# Mutating a minibinder against an Echinococcus protein

The binder covered a largely helical surface of an expressed conserved protein from Echinococcus, where leucine, valine and phenylalanine side chains lay among serines and acidic residues. The target sequence may be only one domain of that protein.

Target sequence: MPLFIHWLVRFNKIDDFIRCWGDLEGHQSERALADLLMEQSRELLQEVFASSAGLPILPRVLKCLLTASSEDPQRVINTLQAISSSENFELVALFLSDEEKTLINRIFEVLENSTVTPINSCLRKQWNPA

Starting binder, 74 residues: SEEELKKLFKKKAELLEDLLEKFAKRGEGDIDEKIEEAVKLFIKLMSKDFKSETSKKQIDEFAEKQKKALKENQ

Folding the sequences together gives this model.
């Protein structure tokens, strides 16, 4: 498979994105996967995480976003906003694992240290409902 | 239309079922508490989108079915 990192792909269909993610997960760095994720449209991310298709990949998605948080904080923020704006995200957030909650807290800590502008409190609440 | 509403309900119900299954497989925390919390939130979210008396009945029936199914698996 040619290296994906030379040109970033935008997907229009959930199945295509999930398949590509699965194919690359064991072969690409977490930062390369973060770049792939951050290139996706808001609409695609909302559809993935409004369905159950996003549930299995969420822990890895968060690990990947953590690696980009210091160098590309605005793109990480935009991606988190896209995911949390998905329909039913409040329900998904109720089921976040301890691992996912830890990753989320780490991401926000890095983002707050990496941006001049304070992080939107609504975004923090969406990802930390308790 | 009722057909569109029924399809939307089924899609959201499937998401809730998958979330509860993911949680149960982890074996962490109090499953009964999580079920109750999830059912309450599901009813709240569905009630915003589905305001007819038929929809409210379907939401309540789904919630009771989920509670019974999870108790039987314990």
């Amino acid at each position: 498979m040619p290296l994906f990192i030379h040109w970033l792909v935008r997907f229009n269909k959930i199945d295509d994105f999930i398949r590509c993610w699965g194919d690359l997960e064991g072969h690409q760095s977490e930062r390369a996967l973060a770049d792939l994720l951050m290139e996706q449209s808001r609409e695609l991310l909302q559809e993935v995480f409004a369905s159950s298709a996003g549930l299995p990949i969420l822990p890895r998605v968060l690990k990947c976003l953590l690696t980009a948080s210091s160098e590309d904080p605005q793109r990480v923020i935009n991606t988190l906003q896209a995911i949390s704006s998905s329909e039913n995200f409040e329900l998904v957030a109720l089921f976040l694992s301890d691992e996912e909650k830890t990753l989320i807290n780490r991401i926000f800590e890095v983002l707050e240290n990496s941006t001049v502008t304070p992080i939107n409190s609504c975004l923090r609440k969406q990802w930390n409902p308790a | 239309s009722e057909e569109e509403l029924k399809k939307l309900f089924k899609k959201k119900a499937e998401l809730l079922e998958d979330l509860l299954e993911k949680f149960a497989k982890r074996g962490e925390g109090d499953i009964d508490e999580k079920i109750e919390e999830a059912v309450k939130l599901f009813i709240k979210l569905m009630s915003k989108d589905f305001k007819s008396e038929t929809s409210k009945k379907q939401i309540d029936e789904f919630a009771e079915k989920q509670k019974k199914a999870l108790k039987e698996n314990q």

The binder's first two helices lay over target Leu55, Leu91, Val92, Leu94 and Phe95, with polar contacts around the edges. All structures and outcomes here were computed, and none was measured in an assay. Each design was made from the best design so far and compared with it. All mutations were in the binder.

## Design 1: Phe23→Ile

Phe23→Ile was predicted to reduce affinity. Both side chains reached target Phe95 from helix 1, but in the variant, binder Leu16 and Leu20 lost touch with that ring. The smaller, branched isoleucine probably supported the surrounding cluster less well. Phe23 stayed.

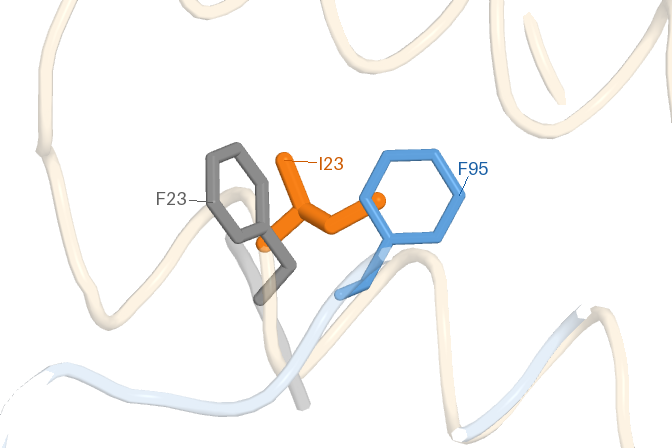
Phe23→Ile beside target Phe95, with the old side chain gray, the new one orange and target residues blue. Throughout, dashed lines are the polar contacts of just the one model drawn; the text counts only contacts that most of the models share.

## Design 2: Leu19→Asp

With Leu19→Asp, predicted affinity declined sharply. Leu19, in helix 1, had nestled among target Leu55, Leu91, Val92 and Phe95, whereas the variant could not be placed reliably. Burying a carboxylate among these nonpolar groups was probably too costly, and Leu19 was retained.

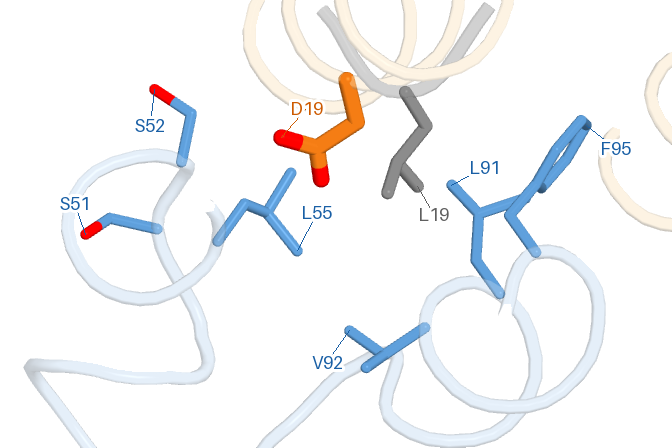
Leu19→Asp with target Leu55, Leu91, Val92 and Phe95.

## Design 3: Ala38→Leu

The Ala38→Leu variant's computed affinity was far lower. Ala38, in helix 2, had rested against target Phe95, and leucine left the binding arrangement uncertain. Its branched side chain may have fitted poorly beside the ring. The mutation was dropped.

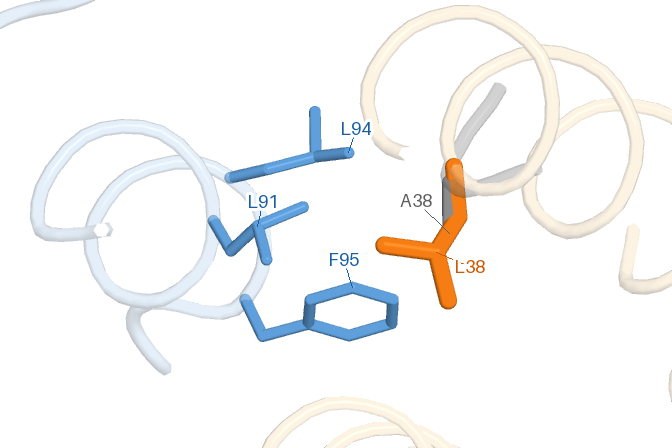
Ala38→Leu near target Leu91, Leu94 and Phe95.

## Design 4: Leu20→Asn and Lys34→Arg

Together, Leu20→Asn and Lys34→Arg were predicted to weaken binding greatly. Leu20 (helix 1) and Lys34 (helix 2) had both touched target Phe95, and the lysine had also hydrogen-bonded to the backbone of target Leu94. No dependable complex emerged. Either a polar amide near the ring or arginine's broader tip could have been responsible, and neither was kept.

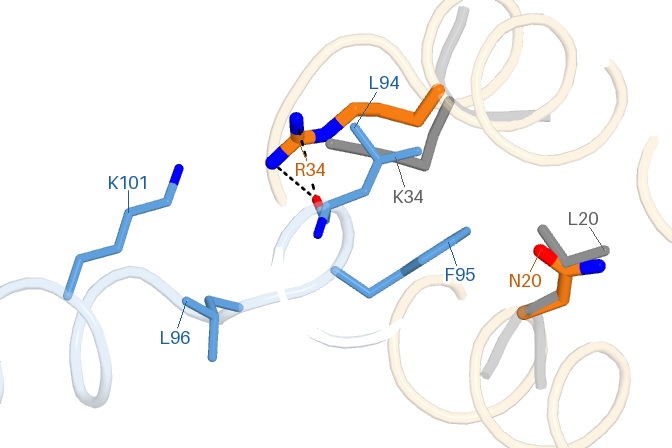
Leu20→Asn and Lys34→Arg around target Leu94 and Phe95.

## Design 5: Leu20→Tyr

For Leu20→Tyr, modelled affinity held steady. Tyrosine only grazed target Phe95, which leucine had lain against. Meanwhile, binder Lys34 gained side-chain contact with target Leu94, and binder Lys44 formed a salt bridge with target Glu90, perhaps compensating. Leu20 remained for the next design.

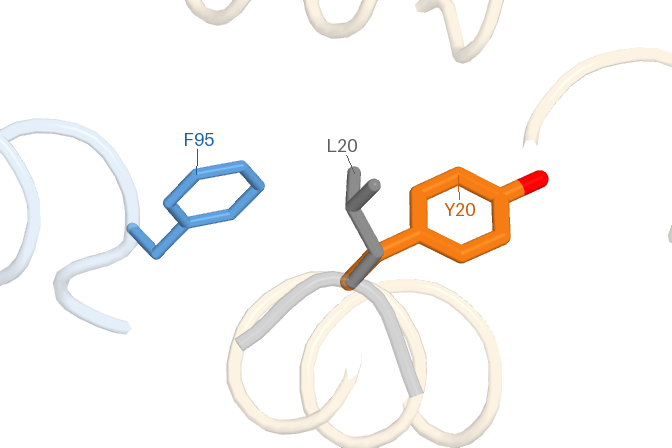
Leu20→Tyr beside target Phe95.

## Design 6: Leu19→Phe and Glu37→Ile

With Leu19→Phe and Glu37→Ile, expected affinity was far lower. Leu19 had occupied the target's hydrophobic patch, and Glu37, in helix 2, had leaned on target Leu94. The variant's position on the target was unresolved. A rigid ring may have crowded the site at 19, but the paired mutations could not be judged separately. Both were discarded.

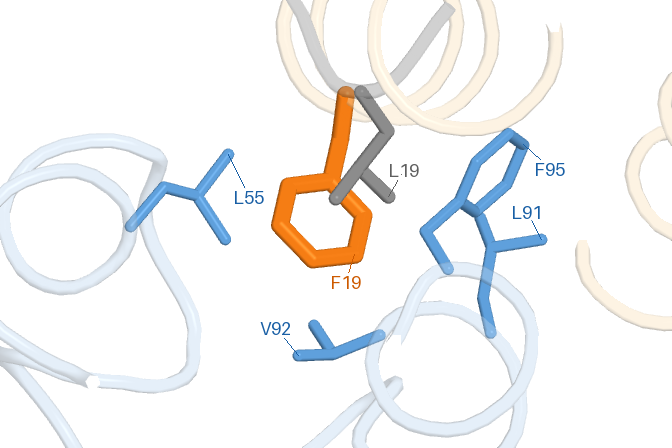
Leu19→Phe with target Leu55, Leu91, Val92 and Phe95, the variant laid onto the earlier design's pose.

## Design 7: Ala38→Met

Ala38→Met was affinity-neutral in the prediction. Methionine kept alanine's contact with target Phe95, while binder Leu16 lost that ring and binder Lys34 settled against target Leu94. Size alone therefore seemed not to explain the leucine result: a flexible, unbranched chain could apparently adapt to the space. Ala38 stayed.

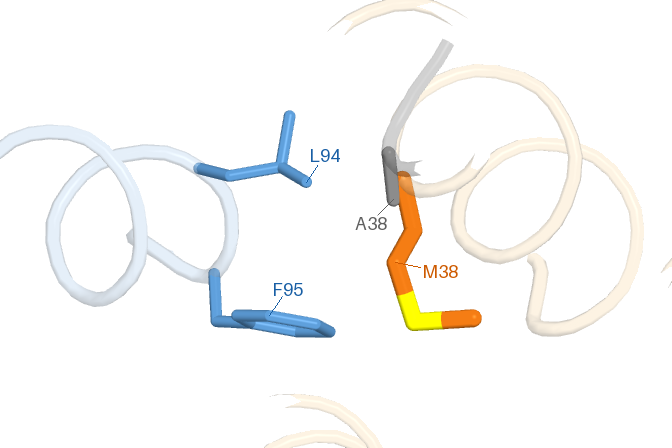
Ala38→Met near target Leu94 and Phe95.

## Design 8: Glu28→Lys

After Glu28→Lys, predicted affinity stayed about level. This loop position exchanged a like-charge approach to target Asp98 for a salt bridge with target Glu99. The pairing looked more favorable, but water probably screened both interactions at this edge of the interface. The mutation was not carried forward.

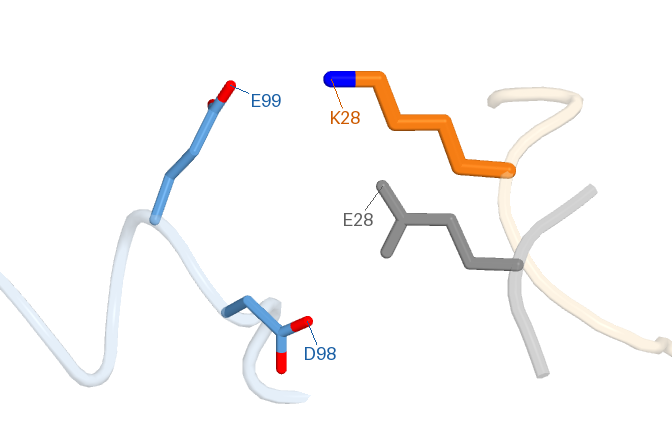
Glu28→Lys near target Asp98 and Glu99.

## Design 9: Leu41→Trp

The Leu41→Trp variant's computed affinity was about the same. Leu41, in helix 2, had touched target Glu90, Leu91 and Leu94. Tryptophan kept Leu94 but traded the others for target Ala130, and binder Lys22 gained a hydrogen bond to target Ser52. Gains and losses apparently balanced, so leucine remained.

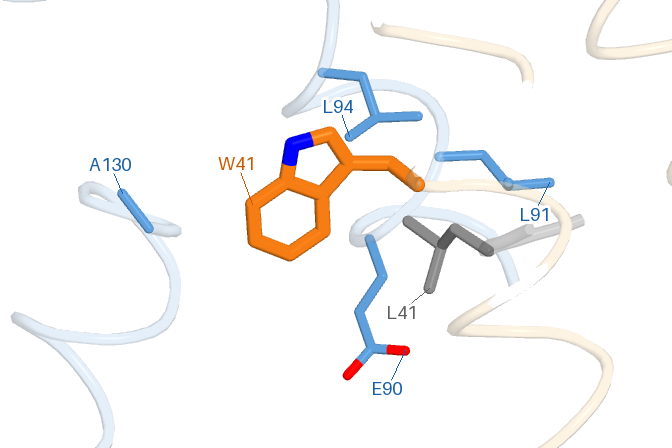
Leu41→Trp with target Glu90, Leu91, Leu94 and Ala130.

## Design 10: Leu16→Asp and Leu45→Glu

Leu16→Asp with Leu45→Glu was predicted to be strongly affinity-reducing. Leu16 (helix 1) had met target Phe95, and Leu45 (helix 2) target Leu91. The variant had no trustworthy placement. Both mutations put negative charge beside a nonpolar patch with an acidic rim, so either could have hurt. Both leucines stayed.

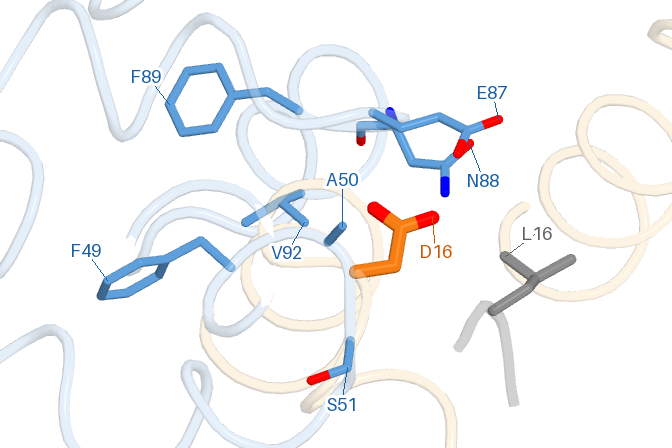
Leu16→Asp near target Glu87, Asn88 and Val92, the variant laid onto the earlier design's pose.

## Design 11: Lys22→Arg

With Lys22→Arg, modelled affinity improved greatly. Lys22, in helix 1, had lain against target Leu55. Arginine kept that contact and added a hydrogen bond to the same residue's backbone, plausibly through the longer reach of its guanidinium group. Target Glu90 also gained a contact with binder Leu45 and a salt bridge with binder Lys48. This became the best design so far.

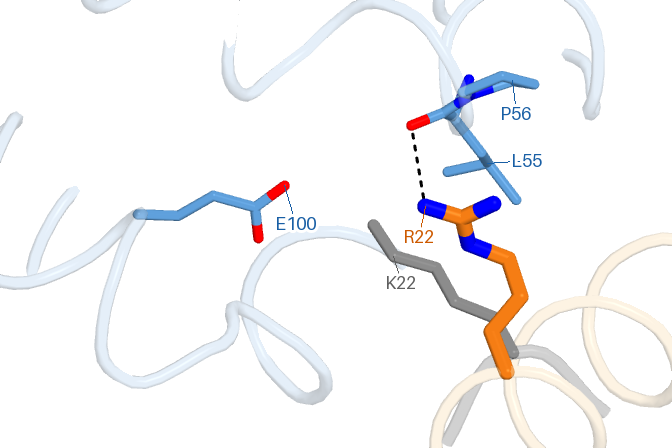
Lys22→Arg with target Leu55, Pro56 and Glu100.

## Design 12: Leu19→Ile

The Leu19→Ile variant's predicted affinity was far lower. Isoleucine still reached target Leu55, Leu91, Val92 and Phe95, but binder Leu15, Leu16 and Leu41 lost their contacts with target Asn88, Phe95 and Leu94, respectively. Binder Asp49 also approached the like-charged target Glu87. Branching closer to the backbone may have shifted how the helices sat, suggesting that shape mattered here as well as hydrophobicity. Leu19 was kept.

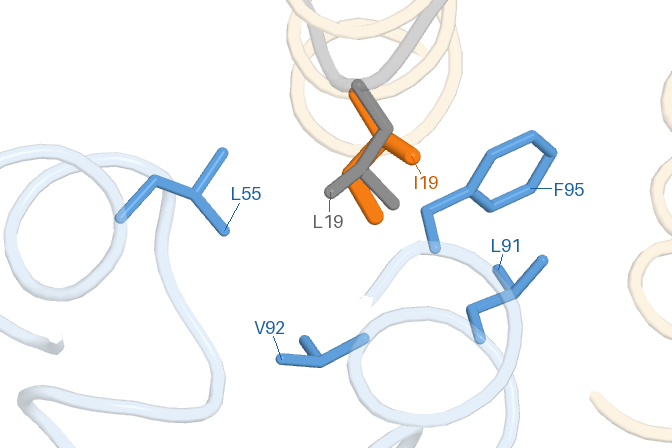
Leu19→Ile among target Leu55, Leu91, Val92 and Phe95.

## Design 13: Leu20→Val and Lys71→Leu

Leu20→Val with Lys71→Leu was predicted to enhance affinity. Valine preserved leucine's contact with target Phe95, while position 71, in helix 3, had no lasting target contact before or after. The contacts did not explain the gain, and neither mutation could be credited alone. Both were carried forward.

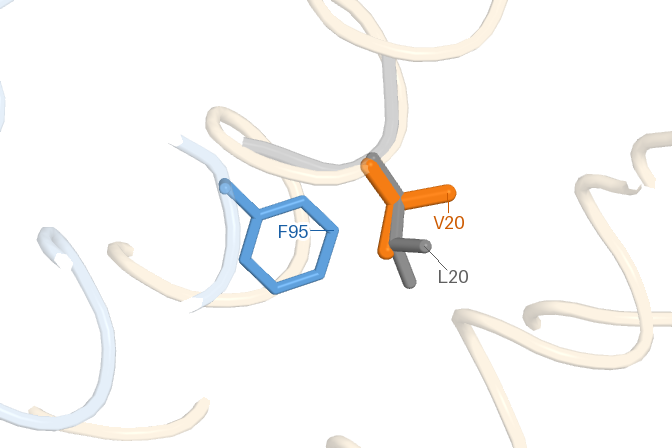
Leu20→Val beside target Phe95.

## Design 14: Leu41→Ile

For Leu41→Ile, computed affinity improved. Isoleucine touched target Glu90, Leu91 and Leu94, as leucine had. In addition, binder Lys34 came to rest against target Leu94, and binder Lys44 formed a salt bridge with target Glu90. Helix 2 may have seated better, although those same additions had brought no net gain with Leu20→Tyr. This became the best design so far.

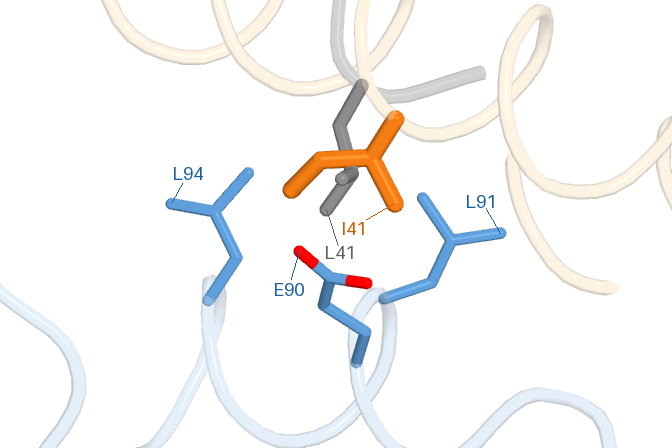
Leu41→Ile with target Glu90, Leu91 and Leu94.

## Design 15: Glu14→Lys

The Glu14→Lys variant's expected affinity was essentially unchanged. Either side chain only brushed target Ser52 from helix 1, probably too peripheral for its charge to matter. Binder Asp49 also drew near target Glu87, without evident cost. Glu14 stayed.

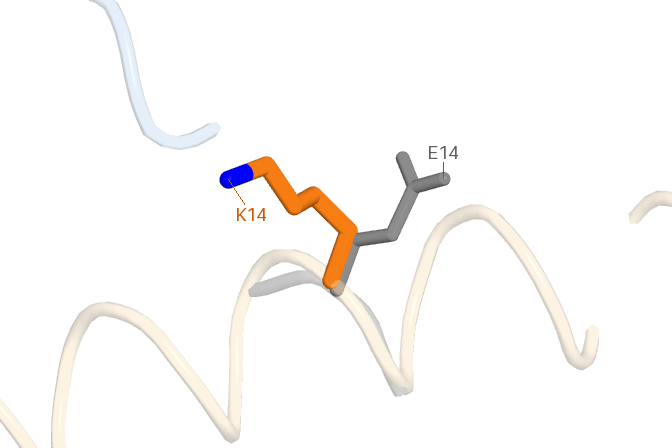
Glu14→Lys, with no target residue close enough to be drawn.

## Design 16: Glu3→Lys

Glu3→Lys was predicted to be affinity-neutral. Near the start of helix 1, neither residue engaged the target consistently, which likely left the reversed charge little to act on. Glu3 was retained.

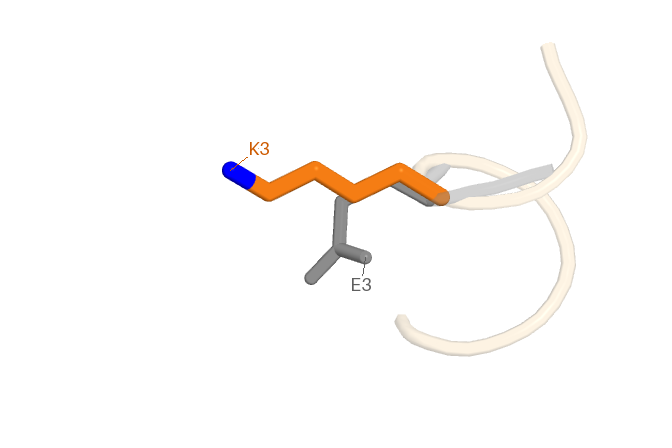
Glu3→Lys, with no target residue within drawing range.

## Design 17: Glu37→Gly and Lys44→Leu

With Glu37→Gly and Lys44→Leu, predicted affinity declined steeply. The binder adopted a different pose. Glycine lost Glu37's contact with target Leu94, and leucine gave up Lys44's salt bridge with target Glu90, only skimming target Asn88 and Leu91. Glycine may also have loosened helix 2. The effects could not be separated, and neither mutation was kept.

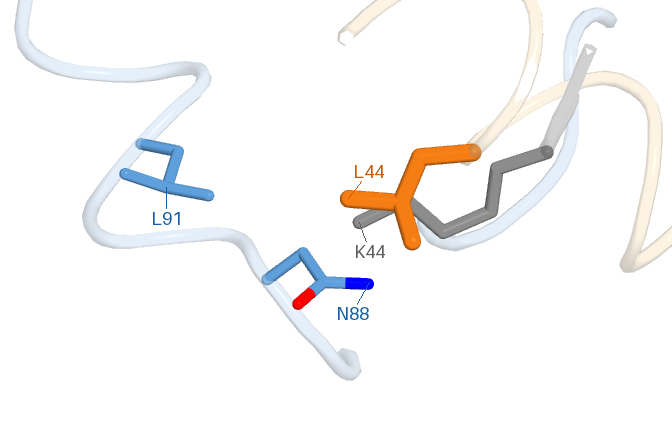
Lys44→Leu near target Asn88 and Leu91, the old binder laid onto the new pose.

## The final design

The best design overall was design 14, carrying Leu20→Val, Lys22→Arg, Leu41→Ile and Lys71→Leu. It was predicted to bind far better than the starting binder, with a confidently modelled interface.

Final sequence: SEEELKKLFKKKAELLEDLVERFAKRGEGDIDEKIEEAVKIFIKLMSKDFKSETSKKQIDEFAEKQKKALLENQ

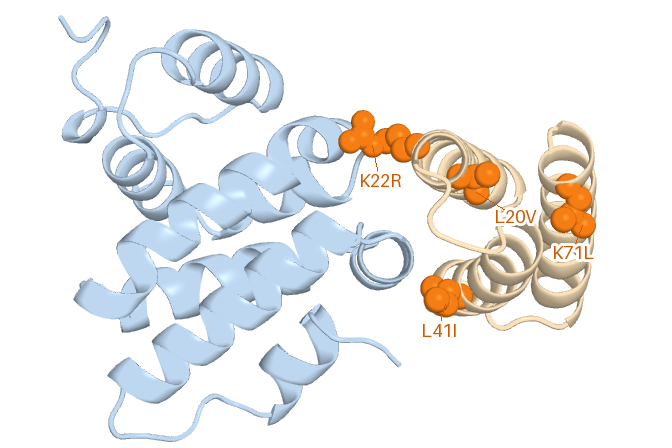
The final complex, with the target pale blue, the binder pale orange and side chains that differ from the start as orange spheres.

## What this target wants from a binder

The predictions favored a closely fitted nonpolar center. Binder position 19, among target Leu55, Leu91, Val92 and Phe95, did best with leucine. Around target Phe95, they favored phenylalanine over isoleucine at binder position 23, alongside Leu16, Val20 and Ala38, with methionine tolerated at 38. Over target Leu91, isoleucine was preferred at binder position 41, next to Leu45.

At the rim, the predictions favored long polar side chains, above all binder Arg22 reaching the backbone of target Leu55. Binder Arg26 and Lys34 hydrogen-bonded to the backbones of target Phe95 and Leu94, and binder Asp18 to target Ser52. Binder Lys12 and Lys44 paired with target Glu87 and Glu90. None of these supporting residues was mutated alone.

The predictions argued against aspartate or isoleucine at binder position 19, leucine at 38, acids at 16 and 45 together, and stripping Glu37 and Lys44 together. Charge reversals at the outlying positions 3, 14 and 28 offered no predicted benefit.